# Side-chain chemistry at a minibinder interface with phosphoribosylpyrophosphate synthetase

A hydrophobic patch bordered by carboxylates poses a double problem: a binder must shield the nonpolar surface from water while giving partners to the charged and backbone groups around it. The site considered here, on phosphoribosylpyrophosphate synthetase from Bacteroidota, was of this kind, with leucines and a valine flanked by aspartate-rich loops. All structures and effects on binding were predicted computationally, and none was measured.

Target sequence, possibly a single domain of the enzyme: MAQSSEETLVSVLSSLKDEGFTLDFNLTQDCLECDDIRLHPQDFEIVRTIRLEGESDPDDNLIVYAIESRQGQKGTLLTPYGVYADESRSADLVAKLSVTRE

Starting sequence of the 83-residue minibinder: SRRRLKRIIEEYKEFIRDYGRERGISPELIEKILRAVEEGRKEERRRLLRELRKRYGNSNEVLKLVIALRRLFRAIMRLRRRQ

Here is the predicted structure of the unmutated complex.
Amino acid sequence: MAQSSEETLVSVLSSLKDEGFTLDFNLTQDCLECDDIRLHPQDFEIVRTIRLEGESDPDDNLIVYAIESRQGQKGTLLTPYGVYADESRSADLVAKLSVTRE
Amino acid sequence: SRRRLKRIIEEYKEFIRDYGRERGISPELIEKILRAVEEGRKEERRRLLRELRKRYGNSNEVLKLVIALRRLFRAIMRLRRRQ
């Protein structure tokens, strides 16, 4: 049973916005991107990972990453299926998004 | 509960409208999608979501909208079952 069945995407994003995670990062082949900001894997840390499970539809599974750059820029990244579903990405970027050892 | 589902549905609709506006997504396309979702027009919803992706690409903004719209649709279907 997924613990986040009562938690909504909207409530998660609102909470993160209140914590200062206001930028919308895009996932490119080798970095995260927002406007002129480009964060390669060595340029950011994943502060929090929040899984939002779709109970009976795998297309509804997603992960929300709270991202902080080395320059203190804060934002979010959403990925279906948690990592790199259906898209080609660099191995370094995928590895960083897949590993939440802490 | 039925009241919680109705609140969630309104939260998603408000988010989708505001976020789309903030990110420059066509308000007319957003309203067409919301209407198709609310009226249960599954084929029209799929067509409009394909149009959204085709026009705006696979940006994180589009991904957030698509996910929010799918969750809105799920909430509406759950509300209908509780009748």

The binder met the target through helices 1 and 4. A script chose the substitutions, all in the binder, and each variant was compared with the parent sequence, meaning the best design up to that point.

## Helix 4 and the leucine patch

The first variant combined p.Asn58Lys with p.Ile67Leu. Binder Asn58 lay in a loop without persistent target contact, whereas Ile67, in helix 4, rested against target Leu9 and Leu62. Predicted binding was essentially unchanged, and the parent sequence was kept. Lys58 found no steady partner, and Leu67 touched target Leu62 and Leu78. Elsewhere, binder Asn60 lost its packing against target Phe25, and binder Lys64 its hydrogen bond to target Thr76. Exchanging one leucine neighbour for another may have preserved similar hydrophobic burial.

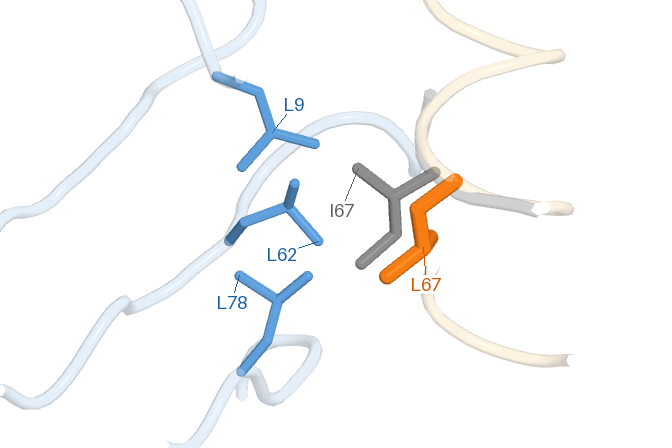
The p.Ile67Leu substitution, with the old side chain in gray, the new one in orange and target Leu9, Leu62 and Leu78 in blue. Each close-up shows one of several predicted models, with close polar atoms joined by dashes; the text counts only contacts that most of the models share.

One turn along the helix, p.Arg71His replaced an arginine that hydrogen-bonded to the backbone of target Leu52 and Asp60. The variant was a comparable predicted binder and was not adopted. His71 only grazed target Leu9 and Leu62, but binder Lys64 and Arg70 gained packing against target Leu13 and Asp60, respectively, perhaps offsetting the lost bonds.

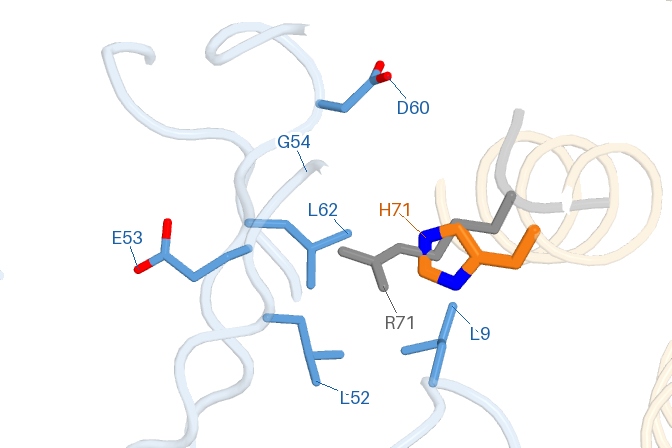
The p.Arg71His substitution beside target Leu9, Leu52, Asp60 and Leu62.

## Helix 1 and the edges of the interface

In helix 1, p.Tyr12Glu was paired with p.Arg23Gln. Binder Tyr12 had covered target Thr8, Leu9 and Val10 and hydrogen-bonded to the Leu9 backbone, while Arg23 had formed a salt bridge with target Asp24. The pair was predicted to weaken binding. No reliable binding arrangement emerged, although losing an aromatic ring and a positive charge, and adding a carboxylate, would plausibly suit this acidic, partly nonpolar site poorly.

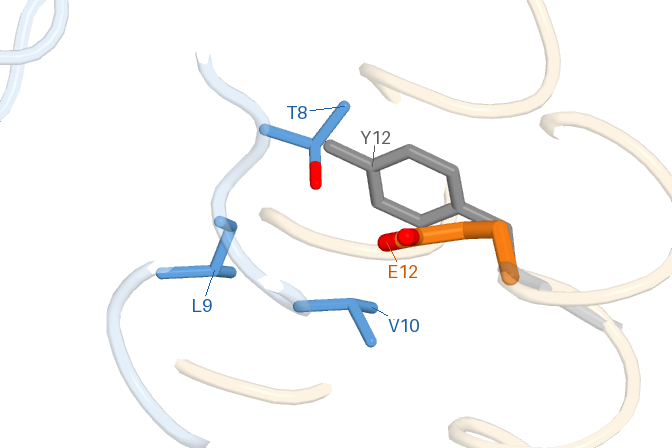
The p.Tyr12Glu substitution near target Thr8, Leu9 and Val10, with the variant laid onto the parent's pose.

The substitutions p.Glu11Val and p.Arg70His altered peripheral residues: binder Glu11 had brushed target Thr8 and Val10, and Arg70 had lightly touched target Asp59 and Asp60. Predicted binding was reduced, and the variant could not be placed with confidence. Removing a cation beside the aspartates may have mattered, but such faint original contacts explained little.

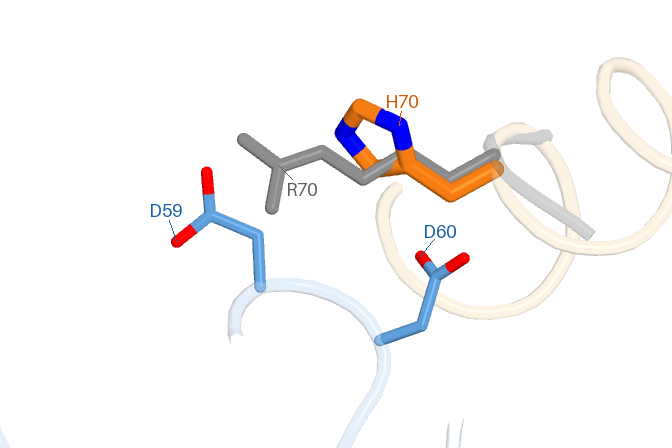
The p.Arg70His substitution near target Asp59 and Asp60, with the variant superimposed on the parent's pose.

Neither residue replaced by p.Glu10Arg and p.Ala75His, in helices 1 and 4 respectively, had maintained contact with the target. This variant was a better predicted binder and became the parent sequence. The new side chains made no lasting target contact either, so the interface did not account for the gain. A more positive net charge might have favored the acidic site, but neither substitution was tested alone.

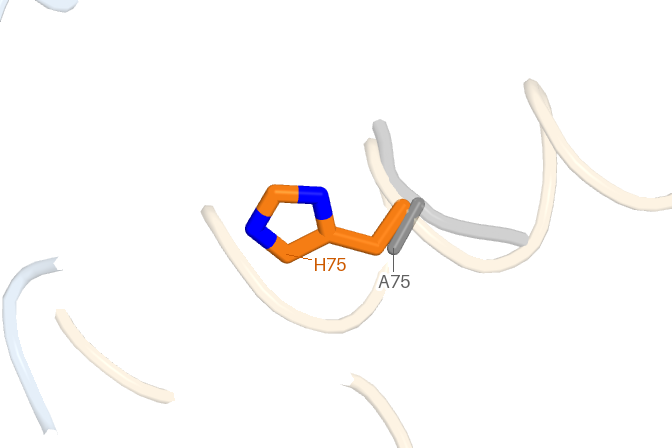
The p.Ala75His substitution, with no target residue close enough to be drawn.

The single substitution p.Tyr19Ile removed a helix 1 tyrosine that lay against target Asp24 and hydrogen-bonded to it. The result was a poorer predicted binder with an uncertain position on the target. Isoleucine lacks both the reach and the hydroxyl of tyrosine, and probably could not engage the aspartate.

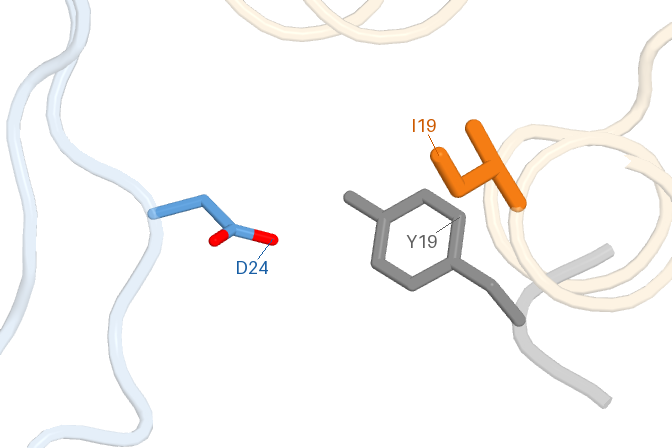
The p.Tyr19Ile substitution beside target Asp24.

In the current parent sequence, binder Arg70 formed a salt bridge with target Asp60, and p.Arg70Lys exchanged it for another cation. Predicted binding stayed about the same, so arginine was retained. Lys70 hydrogen-bonded to the backbone of target Asp59, binder Asn60 gained a bond to the backbone of target Glu33, and binder Ile67 lost contact with target Leu9. Either basic residue appeared acceptable at this edge.

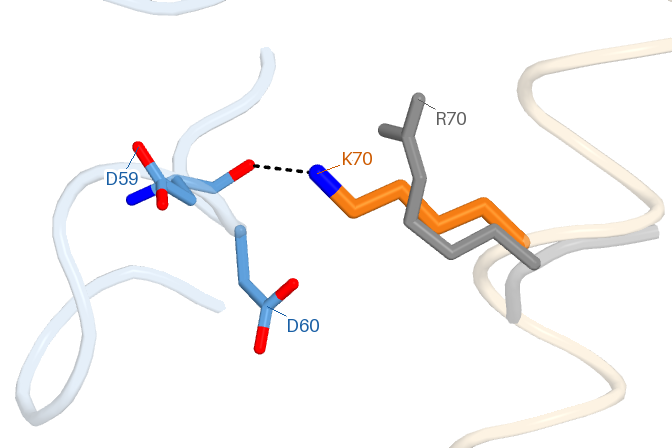
The p.Arg70Lys substitution beside target Asp59 and Asp60.

Made on its own, p.Tyr12Glu replaced the ring that lay against target Thr8 and Val10, along with the hydrogen bond to the target's Leu9 backbone. Predicted binding was greatly reduced, and no dependable complex was obtained. Because binder Arg23 was intact, this change was sufficient for a large loss, probably because a carboxylate is costly to desolvate and a poor substitute for aromatic packing.

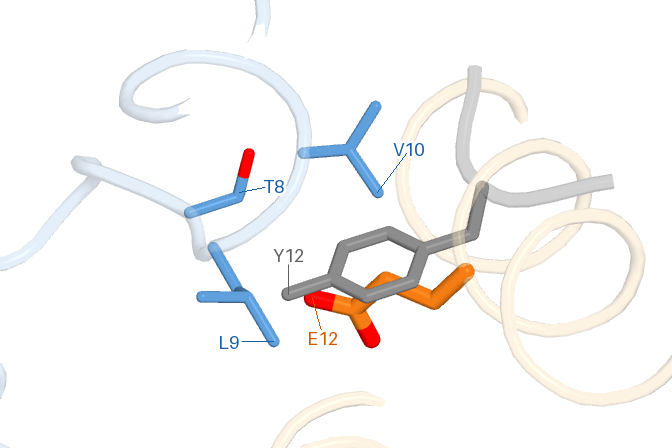
The p.Tyr12Glu substitution with target Thr8, Leu9 and Val10.

## The surface around target Leu9

The pair p.Arg4Leu and p.Arg71Val exchanged arginines for aliphatic residues. Binder Arg4, in helix 1, had packed and paired its charge with target Glu6; Arg71 had touched target Leu9 and bonded to the backbone of target Leu52 and Asp60. Together they were predicted to weaken binding, and the geometry of the complex was unresolved. Lost positive charge and hydrogen bonding offered a likely explanation, though the cost could not be divided between the positions.

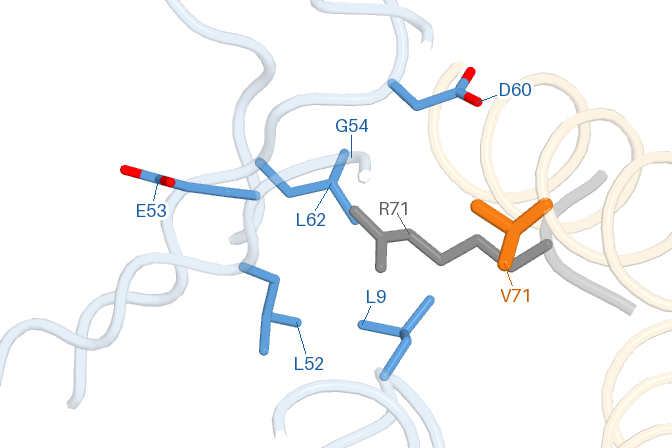
The p.Arg71Val substitution near target Leu9, Leu52, Asp60 and Leu62.

With p.Tyr12His, a smaller, more polar ring replaced the tyrosine that contacted target Thr8, Val10 and the Leu9 backbone. This variant was a poorer predicted binder, without a trustworthy placement. Aromatic character alone was apparently insufficient, perhaps because histidine could not reproduce the combined packing and reach of tyrosine.

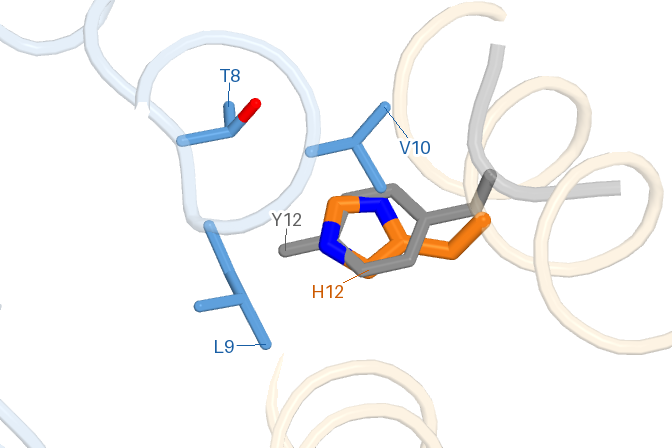
The p.Tyr12His substitution with target Thr8, Leu9 and Val10.

The substitution p.Arg71His then recurred in the parent carrying Arg10 and His75, where Arg71 touched target Leu9 and bonded to the backbone of target Leu52 and Asp60. Predicted binding was greatly improved, and the variant became the parent sequence. His71 again made only glancing contact with target Leu9 and Leu62, while binder Asn60 gained a hydrogen bond to the backbone of target Leu78 and lost packing against target Asp24. These contacts hardly explained so large a gain. Since the same substitution had been neutral earlier, its effect seemed to depend on the background, possibly on binder His75 one helical turn away.

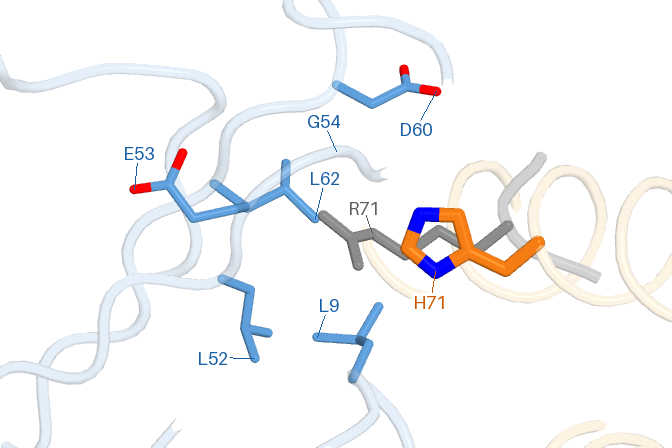
The p.Arg71His substitution with target Leu9, Leu52, Asp60 and Leu62.

Next, p.His71Tyr enlarged the ring that had skimmed target Leu9 and Leu62. This was predicted to weaken binding severely, and no well-defined complex resulted. The space beside those leucines may have been too confined for a longer rigid side chain.

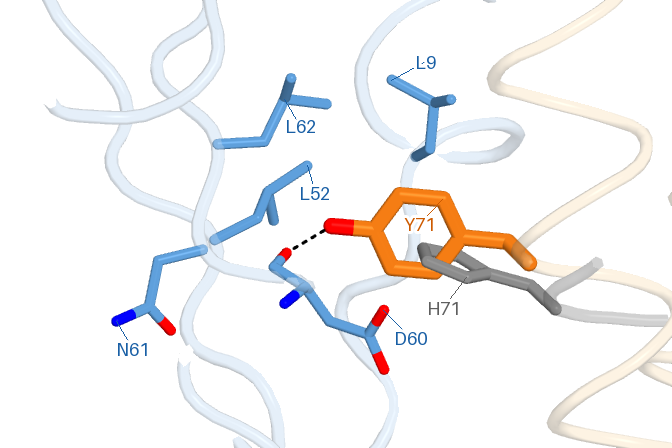
The p.His71Tyr substitution among target Leu9, Leu52, Asp60, Asn61 and Leu62.

## Target Asp24 and the neighbouring surfaces

The substitutions p.Arg4Val and p.Tyr19Asn shortened two helix 1 residues, which had supplied a salt bridge to target Glu6 and a hydrogen bond to target Asp24, respectively. The variant was a much poorer predicted binder. Neither new residue held a target contact, presumably for lack of reach. Binder Glu22, Arg23 and Lys64 also lost polar links to target Lys17, Thr22 and Thr76, in that order. A new salt bridge from binder Arg78 to target Glu6 and a bond from binder Asn60 to the backbone of target Phe25 evidently did not compensate.

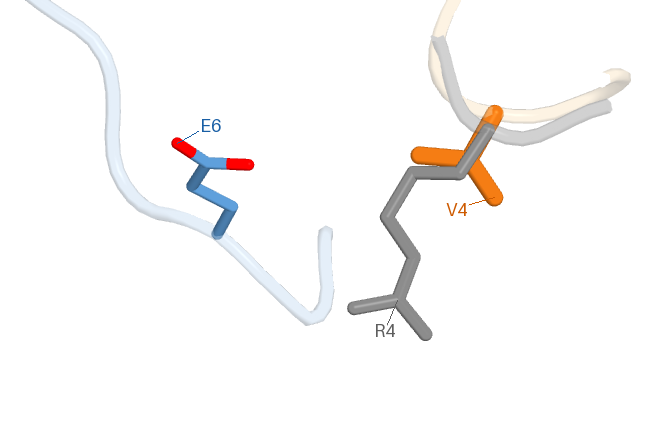
The p.Arg4Val substitution beside target Glu6.

In the nonpolar centre, p.Phe15Tyr accompanied p.Ile67Val. Binder Phe15, in helix 1, had rested on target Val10 and Leu13, and Ile67 on target Leu9, Leu62 and Leu78. Predicted binding was sharply reduced. Tyr15 kept the same neighbours, but Val67 no longer reached target Leu78. An unpartnered hydroxyl in nonpolar surroundings, a gap left by the smaller valine, or both could have been responsible.

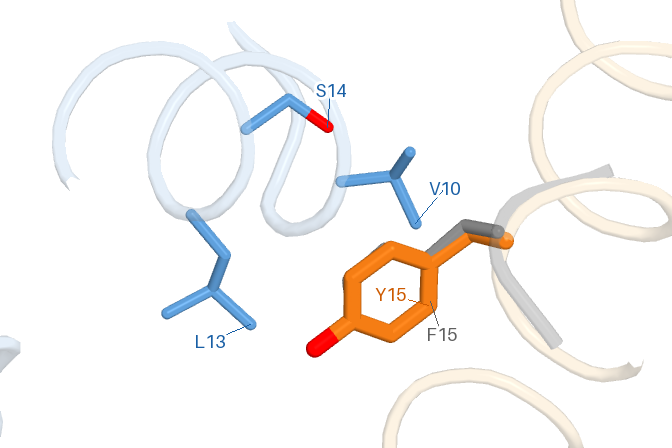
The p.Phe15Tyr substitution with target Val10, Leu13 and Ser14.

Another variant joined p.Asn60Val to p.Ile67Leu. Binder Asn60, early in helix 4, had lain against target Asn26, bonded to it through its own backbone, and hydrogen-bonded to the backbone of target Leu78; Ile67 had spanned target Leu9, Leu62 and Leu78. A far poorer predicted binder resulted. Val60 touched only target Asp24, and Leu67 only target Leu62. Packing against target Asp24 shifted from binder Glu61 to Tyr19 and Lys64, and binder Leu63 parted from target Leu78. The earlier tolerance of Leu67 cast suspicion on the lost amide at position 60, although that comparison involved a different background.

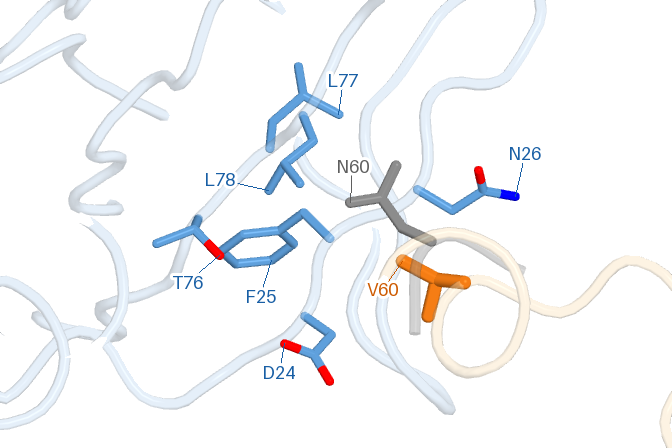
The p.Asn60Val substitution near target Asp24, Phe25, Asn26 and Leu78.

The adjacent substitutions p.Asn60Gln and p.Glu61Pro replaced the asparagine linking target Asn26 and Leu78 and a glutamate that sat against the like-charged target Asp24. They were predicted to strengthen binding, and both entered the parent sequence. Gln60 preserved the hydrogen bonds while nestling against target Asp24, Phe25, Asn26, Leu77 and Leu78, and Pro61 touched target Asp24 without bringing a charge. The longer amide may have filled the site better, while proline, often tolerated at the start of a helix, may have relieved repulsion. Their contributions were not separated.

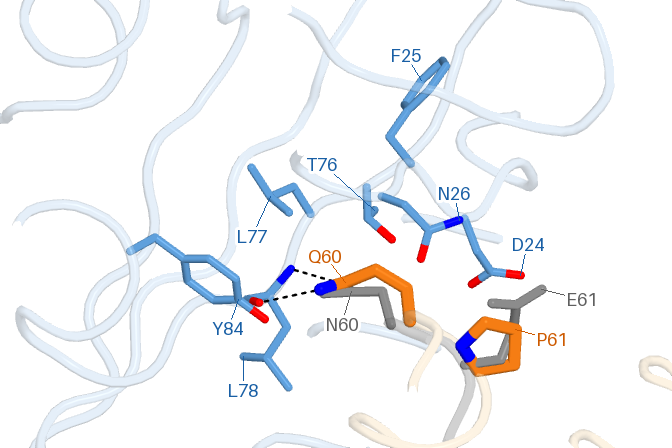
The p.Asn60Gln and p.Glu61Pro substitutions with target Asp24, Phe25, Asn26, Leu77 and Leu78.

The pair p.Glu22Trp and p.Lys64Asn removed a charge from each contacting helix. Binder Glu22 had formed a salt bridge with target Lys17. Binder Lys64 had lain along target Leu13 and Leu78, paired with target Asp24, and hydrogen-bonded to the side chain and backbone of target Thr76. Predicted binding was greatly reduced, with no credible bound orientation. Asparagine probably could not replace the long hydrocarbon stem and charged tip of lysine, although the bulky tryptophan and its lost salt bridge may also have contributed.

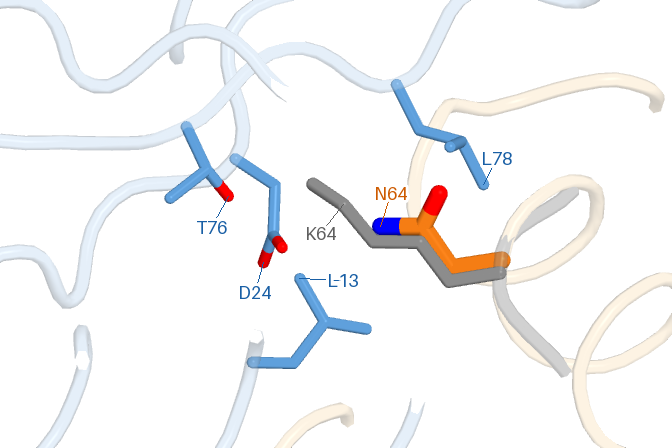
The p.Lys64Asn substitution near target Leu13, Asp24, Thr76 and Leu78, with the variant overlaid on the parent's pose.

In the variant carrying p.Tyr19Arg and p.His71Met, the replaced tyrosine had hydrogen-bonded to target Asp24 and the histidine had rested on target Leu9. The combination was predicted to weaken binding. Nevertheless, Arg19 formed a salt bridge with target Asp24, Met71 contacted target Leu9 and Leu62, and binder Arg74 gained packing against target Asp60. Losses elsewhere may have outweighed these gains: binder Arg4 and Leu63 no longer packed against target Glu6 and Leu78, respectively, and binder Arg23 lost its bond to the backbone of target Thr22.

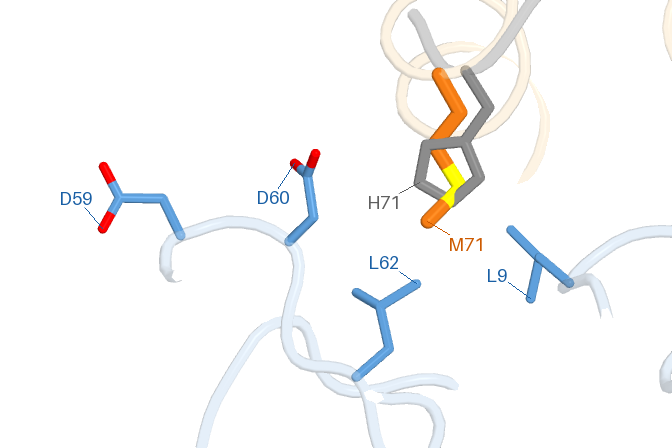
The p.His71Met substitution with target Leu9, Asp59, Asp60 and Leu62.

The substitution p.Tyr12Phe was combined with p.Leu63Arg. Binder Tyr12 had contacted target Thr8 and Val10 and bonded to the Leu9 backbone, while Leu63, in helix 4, had leaned on target Leu78. Predicted binding was reduced. Phe12 kept the packing without the hydrogen bond, Arg63 had no stable target partner, and binder His71 lost contact with target Leu9. Either the missing hydroxyl or the loss of nonpolar cover could have accounted for the decline.

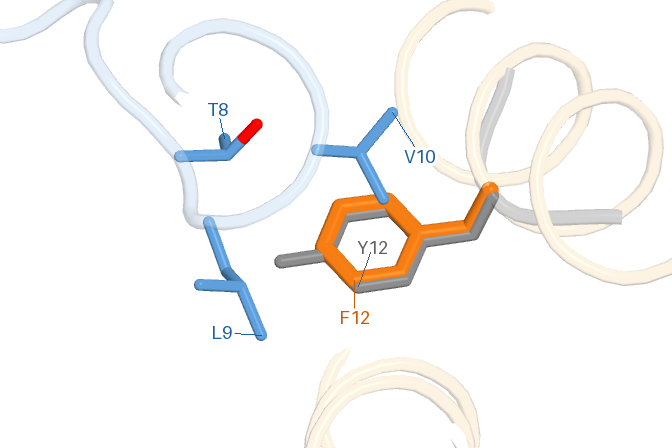
The p.Tyr12Phe substitution with target Thr8, Leu9 and Val10.

## The interface as a whole

The best design carried p.Glu10Arg, p.Asn60Gln, p.Glu61Pro, p.Arg71His and p.Ala75His. It was a far better predicted binder than the starting sequence, and its interface was modelled with confidence.

Final sequence: SRRRLKRIIREYKEFIRDYGRERGISPELIEKILRAVEEGRKEERRRLLRELRKRYGNSQPVLKLVIALRHLFRHIMRLRRRQ

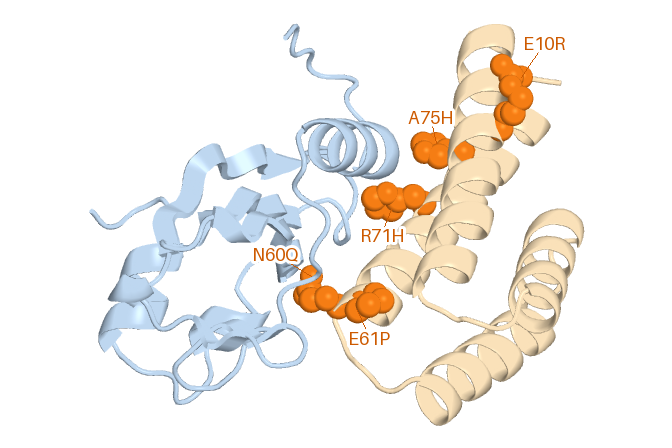
The whole final complex, with the target in pale blue, the binder in pale orange and the side chains that differ from the start as orange spheres.

The predictions favored a hydrophobic centre in which binder Phe15, Leu63 and Ile67 covered target Leu9, Val10, Leu13, Leu62 and Leu78. Beside it, they favored tyrosine at binder position 12, combining ring packing with a bond to the target backbone, and at position 19, reaching target Asp24. Around that aspartate, the preferred binder offered long cations at positions 23 and 64, together with glutamine at 60 and an uncharged proline at 61. At the rim, binder Arg4, Glu22 and Arg74 complemented target Glu6, Lys17 and Asp57, and position 70 accepted arginine or lysine. Histidine was favored at position 71, but only once Arg10 and His75 were present.

The predictions argued against glutamate or histidine at binder position 12, isoleucine at 19 and tyrosine at 71, each of which was tested alone. With less certainty, because the evidence came from paired substitutions, they also disfavored stripping cations from the surface facing the target's acidic loops, keeping a carboxylate beside target Asp24, removing the amide at position 60, and making the hydrophobic centre smaller or more polar.